Fitting a minibinder to a plant protein, step by step

A tryptophan on a loop near the start of the target chain marks this binding site, which also takes in helices bearing aromatic, aliphatic and charged side chains. The target is a reverse transcriptase zinc-binding domain-containing protein from Rubroshorea leprosula, and the binder is a helical minibinder of 90 residues. Nothing here is measured: all structures and outcomes are computed predictions.

Target sequence: MLDRLTTRARQKKWPPTLTDTCVLCNNDSETTEHLFFKCYYARRVWQVLSNLAGIPFMDSWQRLLMWMGKRIRRKSLYWTLIKLIWSAAIYHVWMERNNRIHQQVFRTEEAVCEEVRFDVKHRILGFAKLKSSSLPVSVAINWGIEAVVQG

Starting binder: MSKEEAEKRLEELRKLANKYFEKLREAHKNGNKKEVEEYLDILIFIIAQFAELHYPFSPYSLDMPDDIFDELFDFAIELEEEKEKEEEKQ

Predicted starting complex, target first:
Amino acid sequence: MLDRLTTRARQKKWPPTLTDTCVLCNNDSETTEHLFFKCYYARRVWQVLSNLAGIPFMDSWQRLLMWMGKRIRRKSLYWTLIKLIWSAAIYHVWMERNNRIHQQVFRTEEAVCEEVRFDVKHRILGFAKLKSSSLPVSVAINWGIEAVVQG
Amino acid sequence: MSKEEAEKRLEELRKLANKYFEKLREAHKNGNKKEVEEYLDILIFIIAQFAELHYPFSPYSLDMPDDIFDELFDFAIELEEEKEKEEEKQ
Repeated sequence: MLDRLTTRARQKKWPPTLTDTCVLCNNDSETTEHLFFKCYYARRVWQVLSNLAGIPFMDSWQRLLMWMGKRIRRKSLYWTLIKLIWSAAIYHVWMERNNRIHQQVFRTEEAVCEEVRFDVKHRILGFAKLKSSSLPVSVAINWGIEAVVQG
Repeated sequence: MSKEEAEKRLEELRKLANKYFEKLREAHKNGNKKEVEEYLDILIFIIAQFAELHYPFSPYSLDMPDDIFDELFDFAIELEEEKEKEEEKQ
């Protein structure tokens, strides 16, 4: 477990069953930062999802965290939405990487984004009682959750 | 994997995340920008593992990694406050 959680040095020691080359782009070494944020596949996913969420596209995790900390009220519906988007996107990018290694099955960036939208919508609509928030109406429409904002 | 096994593994990931948050804050206090980036990468990977374990149970059984994500935001807010204080001194 811990060996899988270290930096680039750990990733150079990754188990022999992993490739050195990122299977999403086939151009660069697989690192945590590359796989999730710098790879053109991952960046396209984040660009689409960020636009739908009404947040600016950031090319680093630190910048995204700083932008969100300044602007999004903690424990709001919008805060929850962004956390769900983030978690679902990381999961689906990771699963796409695994699928390409093990099954040689390919999903487009757009297909991944649609799966994220589906999962986030159903997760939010599954909450029994959501509190009122200042979620922008356009964002609620983009994510199919208009009902929770007006309820 | 069973729901109970997943919950145990998620608790282990939370403990590990807390350990690396402590390291992150120490690295930042010491001005070690390289270690700050290293520990952020590790925390992102922990969140990826958390999401992988959580996702099969996502709407119904396991919490999102709210505590992990909230601590990352606390750190980001702390950085911005320090930047503002430095600008006020000029």

Each step mutates the template, meaning the best binder so far, and is judged against it. The starting binder is the first template.

Problem: Does the binder gain or lose predicted affinity with H54F in helix 2 and A76G in helix 3?

Solution: It gains predicted affinity, and both mutations enter the template. Position 54 has no steady contact with the target as histidine or phenylalanine. Binder A76 rests against target L65, whereas glycine only grazes L65 and M66. Nearby, binder F73 reaches target I72 and binder D74 pairs with target R73, while some other contacts lapse. Removing the methyl group may let helix 3 settle differently, but neither mutation can be credited alone.

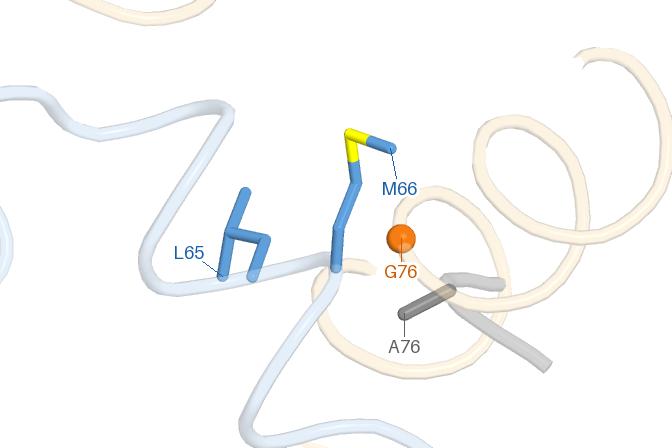
A76G beside target L65 and M66, with the old side chain in gray, the new one in orange and target residues in blue. In every panel, a dashed line is a polar contact in that particular model; some don't hold up in repeat predictions, and the text doesn't count them.

Problem: Is predicted binding preserved, improved or reduced following Y55W in helix 2?

Solution: Preserved, and the template stays. The tyrosine lies against target A88, Y91 and D119 and hydrogen-bonds to D119. Tryptophan gives up that bond but extends to target L84, S87 and R123, so broader packing may offset the loss.

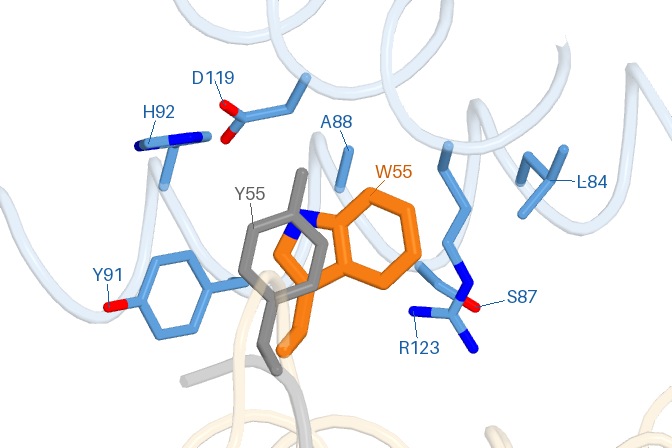
Y55W among target L84, S87, A88, Y91, D119 and R123.

Problem: What does L79V, in helix 3, do to predicted affinity?

Solution: It leaves it about the same, so the template keeps leucine. The shorter valine holds on to target M66 but no longer reaches Q62. The pose shifts, and new contacts, such as binder A48 with target F36, may compensate.

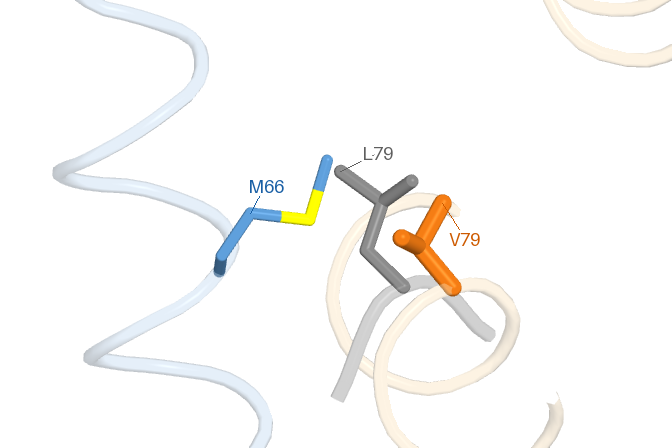
L79V next to target M66, with the old binder laid onto the new pose.

Problem: With L40M in helix 2, is the binder predicted to bind more tightly or more loosely than the template?

Solution: Neither; it is predicted to bind about as well and is not kept. Leucine touches target Q62, while methionine lies against target W61 and L65. One hydrophobic side chain of moderate size seems able to replace another here.

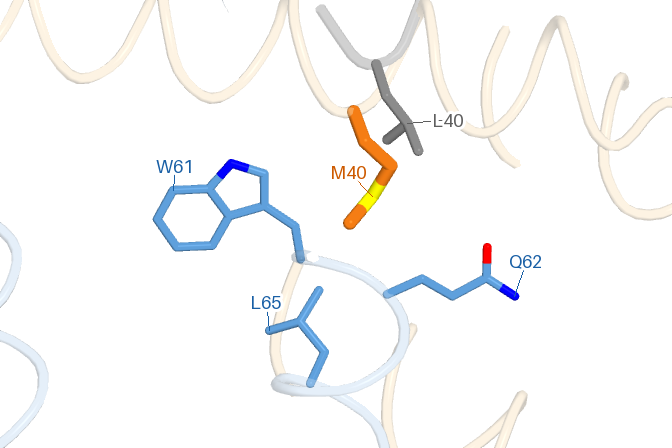
L40M with target W61, Q62 and L65.

Problem: What is the predicted effect on binding of Y20N in helix 1 together with Y55L?

Solution: Neutral, and the template is unchanged. Position 20 loses its faint touch on target W14. Leucine at 55 still meets target A88 and Y91 but cannot hydrogen-bond to D119. The binder shifts, losing the bond from its E52 to target W94 while bringing its I47 and A51 against target S87. These exchanges may balance out.

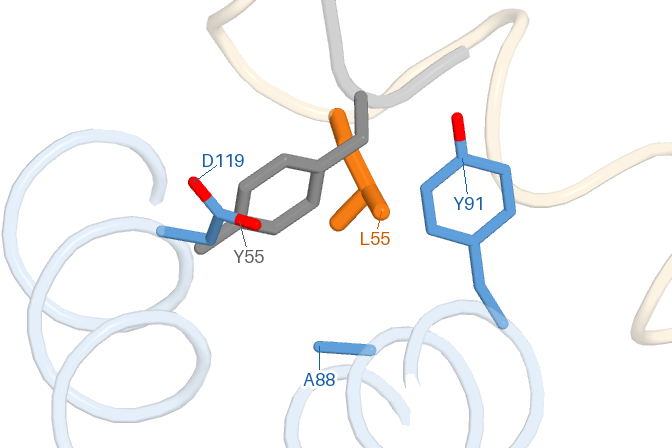
Y55L near target A88, Y91 and D119, with the old binder laid onto the new pose.

Problem: Does a variant with L40W and the loop mutation M64P gain or lose predicted affinity?

Solution: It loses predicted affinity and is set aside. Tryptophan at 40 trades target Q62 for W61 and L65, as methionine does, and proline at 64 gives up the contact with target S87. The pose moves, and binder Y55 loses its hydrogen bond to target D119. The bulky ring, the backbone constraint of proline, or both could be responsible.

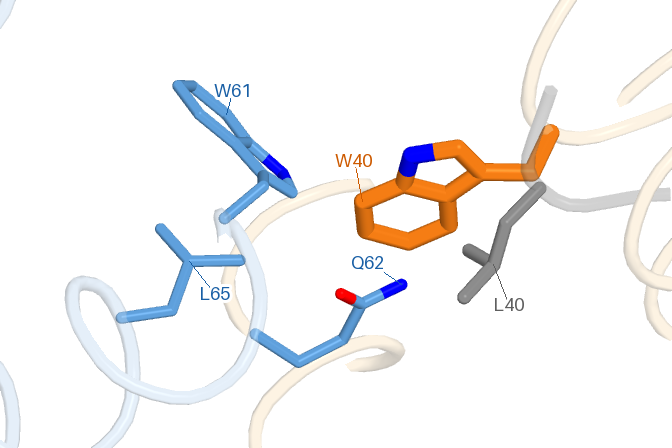
L40W with target W61, Q62 and L65.

Problem: Is modelled binding preserved, improved or reduced following L16I in helix 1?

Solution: Preserved, with no change to the template. Leucine leans on target W14, whereas isoleucine, which branches closer to the backbone, only brushes target R10. The leucine's contact appears dispensable in this template.

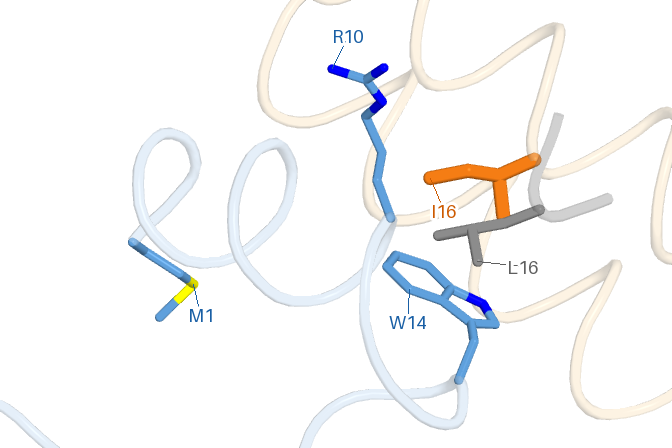
L16I near target M1, R10 and W14.

Problem: What does F73L, in helix 3, do to predicted affinity?

Solution: It raises it greatly, and F73L joins H54F and A76G in the template. Phenylalanine contacts target L65, M68, G69, I72 and W86. Leucine keeps M68 and I72 and exchanges the rest for target R74 and W79.

The changes reach well beyond helix 3: binder Y20 now lies against target W14 and hydrogen-bonds to its backbone, and binder L40 meets target W61. A plausible reading is that leucine, still hydrophobic but smaller than the rigid ring, fits this patch in a way that lets the whole binder seat better.

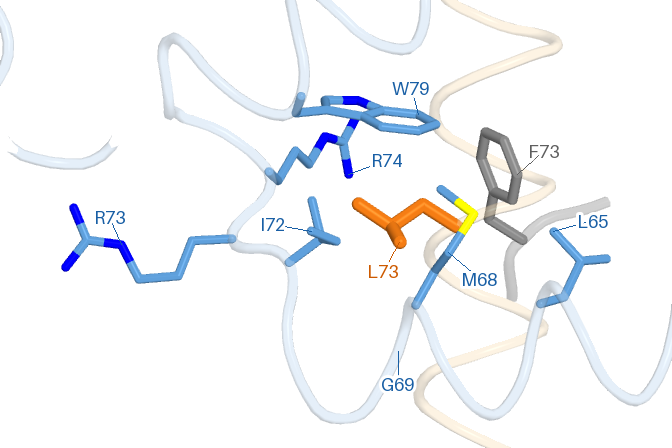
F73L among target L65, M68, G69, I72, R74 and W79.

Problem: With I47F and Y55W, both in helix 2, is the binder expected to bind more tightly or more loosely than the new template?

Solution: Far more loosely, by prediction, so neither is kept. Binder I47 sits against target I90, which phenylalanine hardly touches. Tryptophan at 55 retains the tyrosine's contacts, this time including the bond to target D119, while binder Y20 comes away from target W14. Since Y55W is tolerated on the earlier template, suspicion falls on a poorly fitting ring at 47, though I47F is not tested alone.

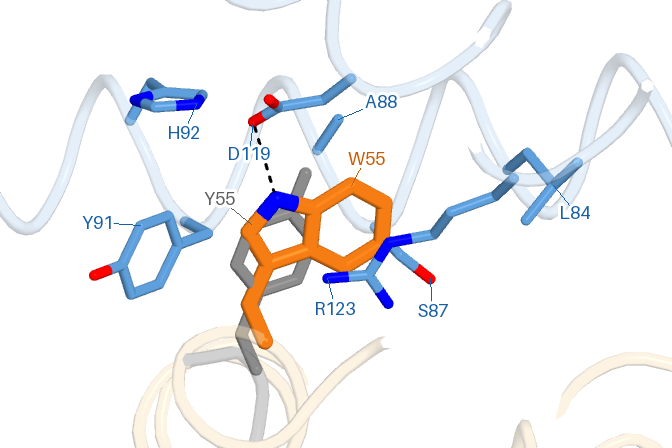
Y55W among target S87, A88, Y91, D119 and R123.

Problem: What is the predicted effect of L79V on binding, now that the template carries F73L?

Solution: Negative, so leucine stays. Valine again keeps target M66 and loses Q62, and now binder Y55 also loses a backbone hydrogen bond with target R123. The same mutation is neutral on the earlier template, which suggests that the value of leucine's reach depends on how the rest of the binder sits.

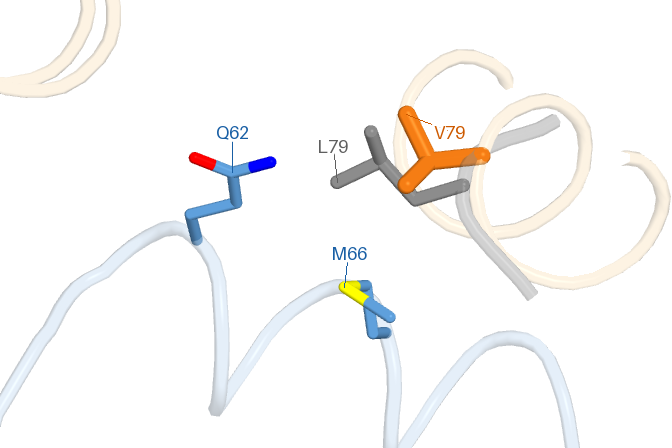
L79V beside target Q62 and M66.

Problem: Does the binder gain or lose predicted affinity with E52Y in helix 2?

Solution: It loses predicted affinity, and the template keeps glutamate. Binder E52 lies against target W94 and hydrogen-bonds to it. Tyrosine instead touches target L5 and Y91 and bonds to the backbone of L5, while binder Y20 loses target W14. A carboxylate suits the ring NH of a tryptophan, and the new contacts apparently do not repay what is lost.

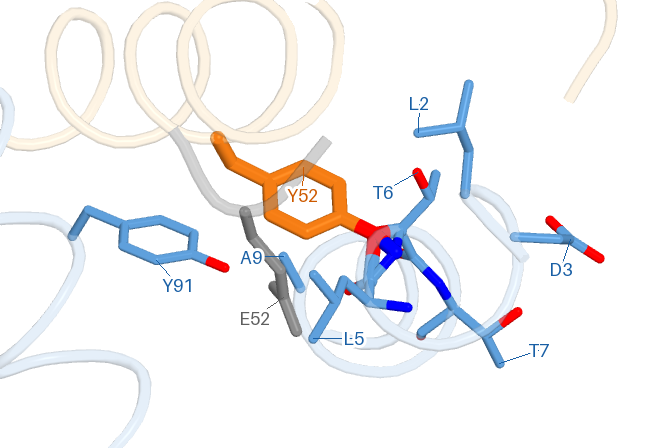
E52Y with target Y91, L5 and neighbors of L5 along the chain.

Problem: Is predicted binding preserved, improved or reduced following L16M and M64W?

Solution: Preserved, and neither is carried forward. Methionine at 16 rests on target W14 as leucine does. Binder M64 only skims target K83, L84 and S87, and tryptophan there makes no lasting contact, so there seems to be little to lose.

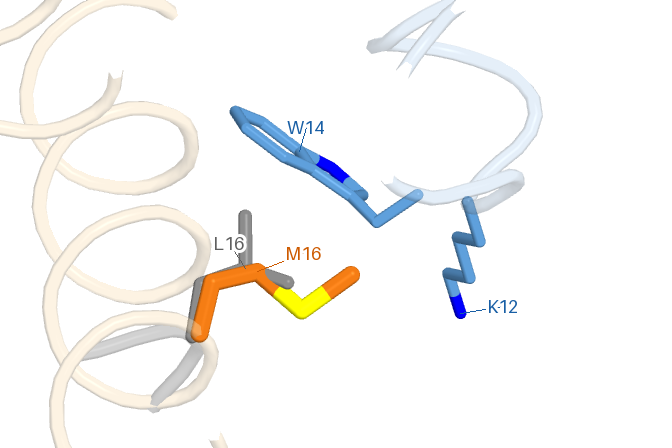
L16M near target K12 and W14.

Problem: What does L16M alone do to computed affinity?

Solution: It leaves it about where it is, and the template stands. The contact with target W14 persists, with no changes elsewhere. Read alongside the previous step, this suggests that M64W is also close to neutral.

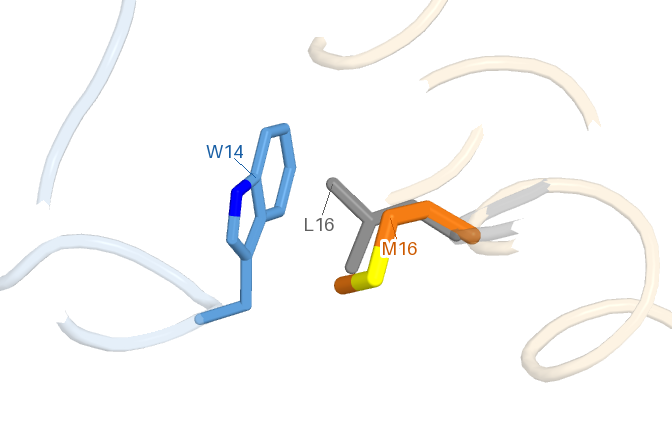
L16M beside target W14.

Problem: Is the L40N variant predicted to bind more tightly or more loosely than the template?

Solution: Far more loosely in the prediction, and it is dropped. In this template, binder L40 spans target W61, Q62 and L65, but asparagine touches only W61. Binder F45 also loses target P15 and L18. A short polar amide probably makes a poor cover for this largely hydrophobic patch, which fits the earlier tolerance of methionine.

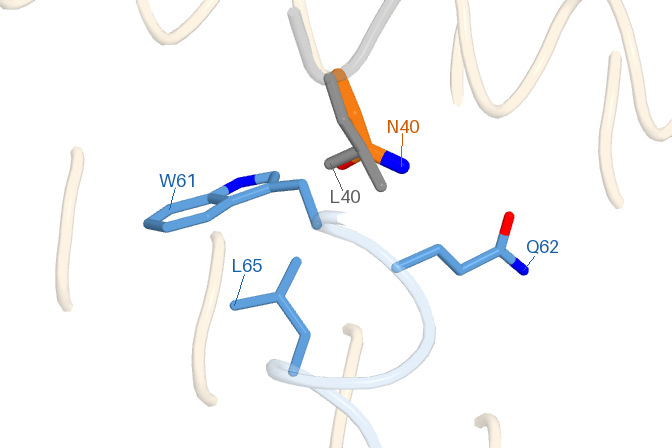
L40N with target W61, Q62 and L65.

Problem: What is the modelled effect of E52P on binding?

Solution: Negative, and E52 remains. Proline loses both the packing and the hydrogen bond with target W94 and finds no steady partner. The pose shifts, and binder Y20 parts from target W14. Proline may also disturb helix 2, since it has no backbone NH, but both replacements at 52 share the loss of contact with those tryptophans.

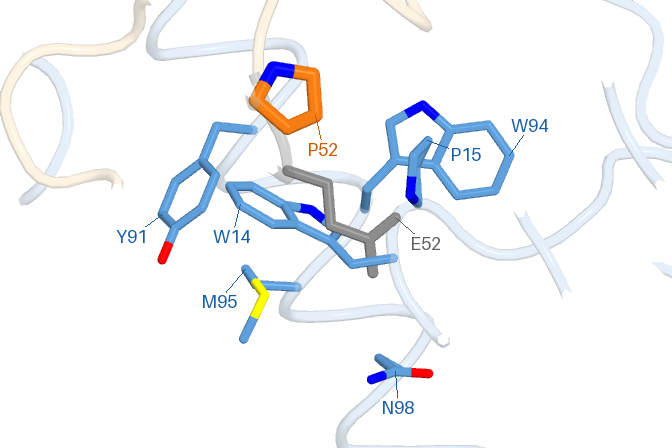
E52P near target W14, Y91, W94, M95 and N98.

Problem: Does the binder gain or lose predicted affinity with I44L and I46V in helix 2?

Solution: It loses predicted affinity, so both isoleucines stay. Leucine at 44 keeps target F36, W61 and I90 and adds T32 and F37, while valine at 46 still touches target W14. These local contacts do not explain the loss. The pose does shift, separating binder Y20 from target W14 and binder L40 from target L65, but the effect cannot be assigned to either mutation.

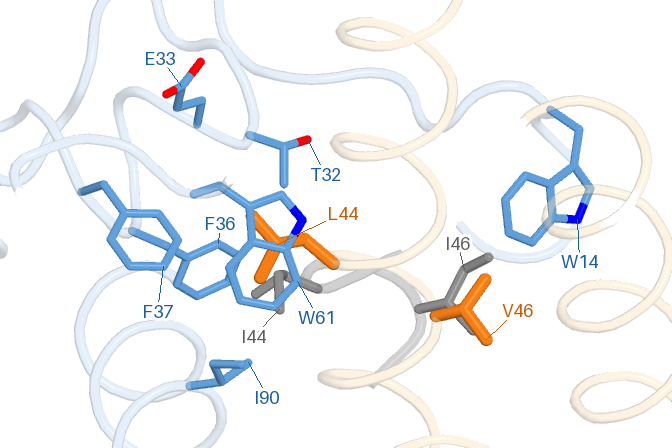
I44L and I46V among target W14, T32, F36, F37, W61 and I90.

Problem: Is predicted binding preserved, improved or reduced following D41E in helix 2?

Solution: Preserved, and the template keeps aspartate. Binder D41 hydrogen-bonds to target W61 but sits near the like charge of target E33. The longer glutamate touches both, with neither the bond nor the close approach of charges. A lost bond and an eased repulsion may cancel.

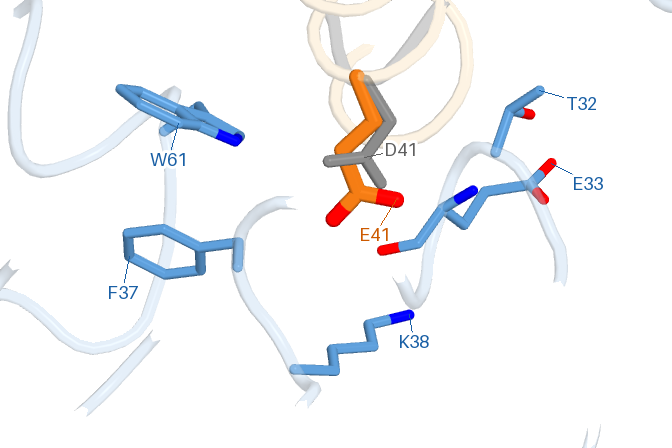
D41E near target T32, E33, F37, K38 and W61.

Problem: What do Q49E in helix 2 and Y60N in the following loop do to predicted affinity?

Solution: They reduce it and are not kept. Position 49 trades a slight touch on target W94 for one on W14. Binder Y60 lies against target R123, whereas asparagine only grazes target G126 and F127, and binder Y20 loses its bond to the target's W14 backbone. Removing a ring from beside an arginine may be costly, but the added charge at 49 could matter too.

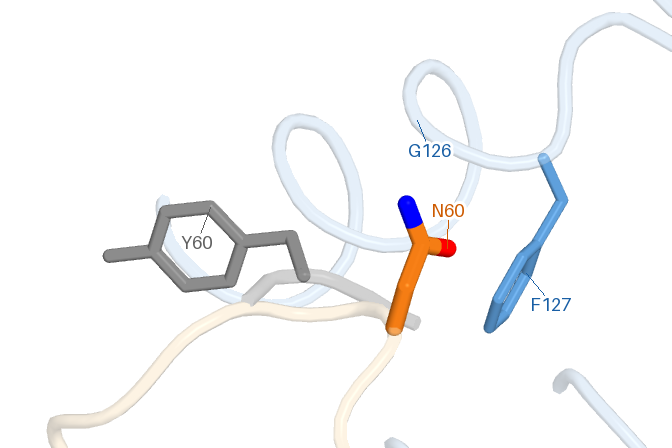
Y60N near target G126 and F127, with the old binder laid onto the new pose.

The best design overall carries H54F, A76G and F73L. It is predicted to bind far better than the starting binder, and its interface is modelled with confidence.

Final binder: MSKEEAEKRLEELRKLANKYFEKLREAHKNGNKKEVEEYLDILIFIIAQFAELFYPFSPYSLDMPDDIFDELLDFGIELEEEKEKEEEKQ

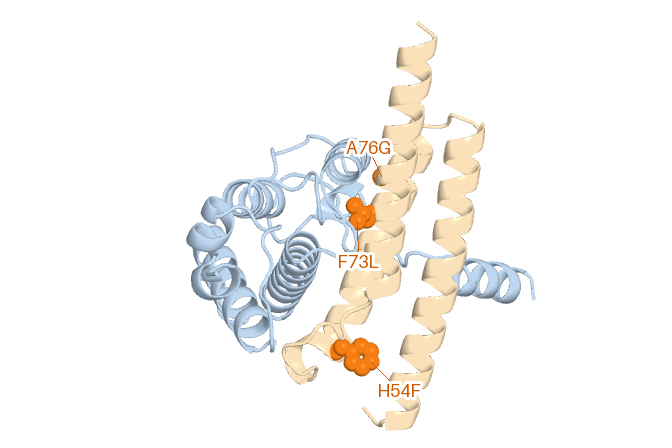
The whole final complex, with the target in pale blue, the binder in pale orange and the side chains that differ from the start as orange spheres.

The predictions favor a binder that lays a largely hydrophobic helix 2 across the target's aromatic surface. Binder F45 spreads over target W14, F36 and W94, while binder I44 and I47 meet target I90. Position 40 does best with a medium-sized hydrophobic side chain near target W61 and L65, and position 52 with a glutamate that can bond to target W94. Around this core, binder Y20 meets target W14, and binder Y55 meets target Y91 and D119, although both can be replaced on an earlier template.

On helix 3, the clearest predicted preference is for leucine over phenylalanine at 73, and with that in place, for leucine over valine at 79. Glycine at 76 is supported only jointly with phenylalanine at 54. Binder D66, D70 and D74 form salt bridges with the target's basic K83 and R74, though no step tests them.

The predictions disfavor asparagine at 40 and tyrosine or proline at 52. They also disfavor, as pairs, L40W with M64P, I47F with Y55W, I44L with I46V, and Q49E with Y60N. Conservative changes at 16 and 41 look tolerable, but any tolerance is worth checking again once the template changes.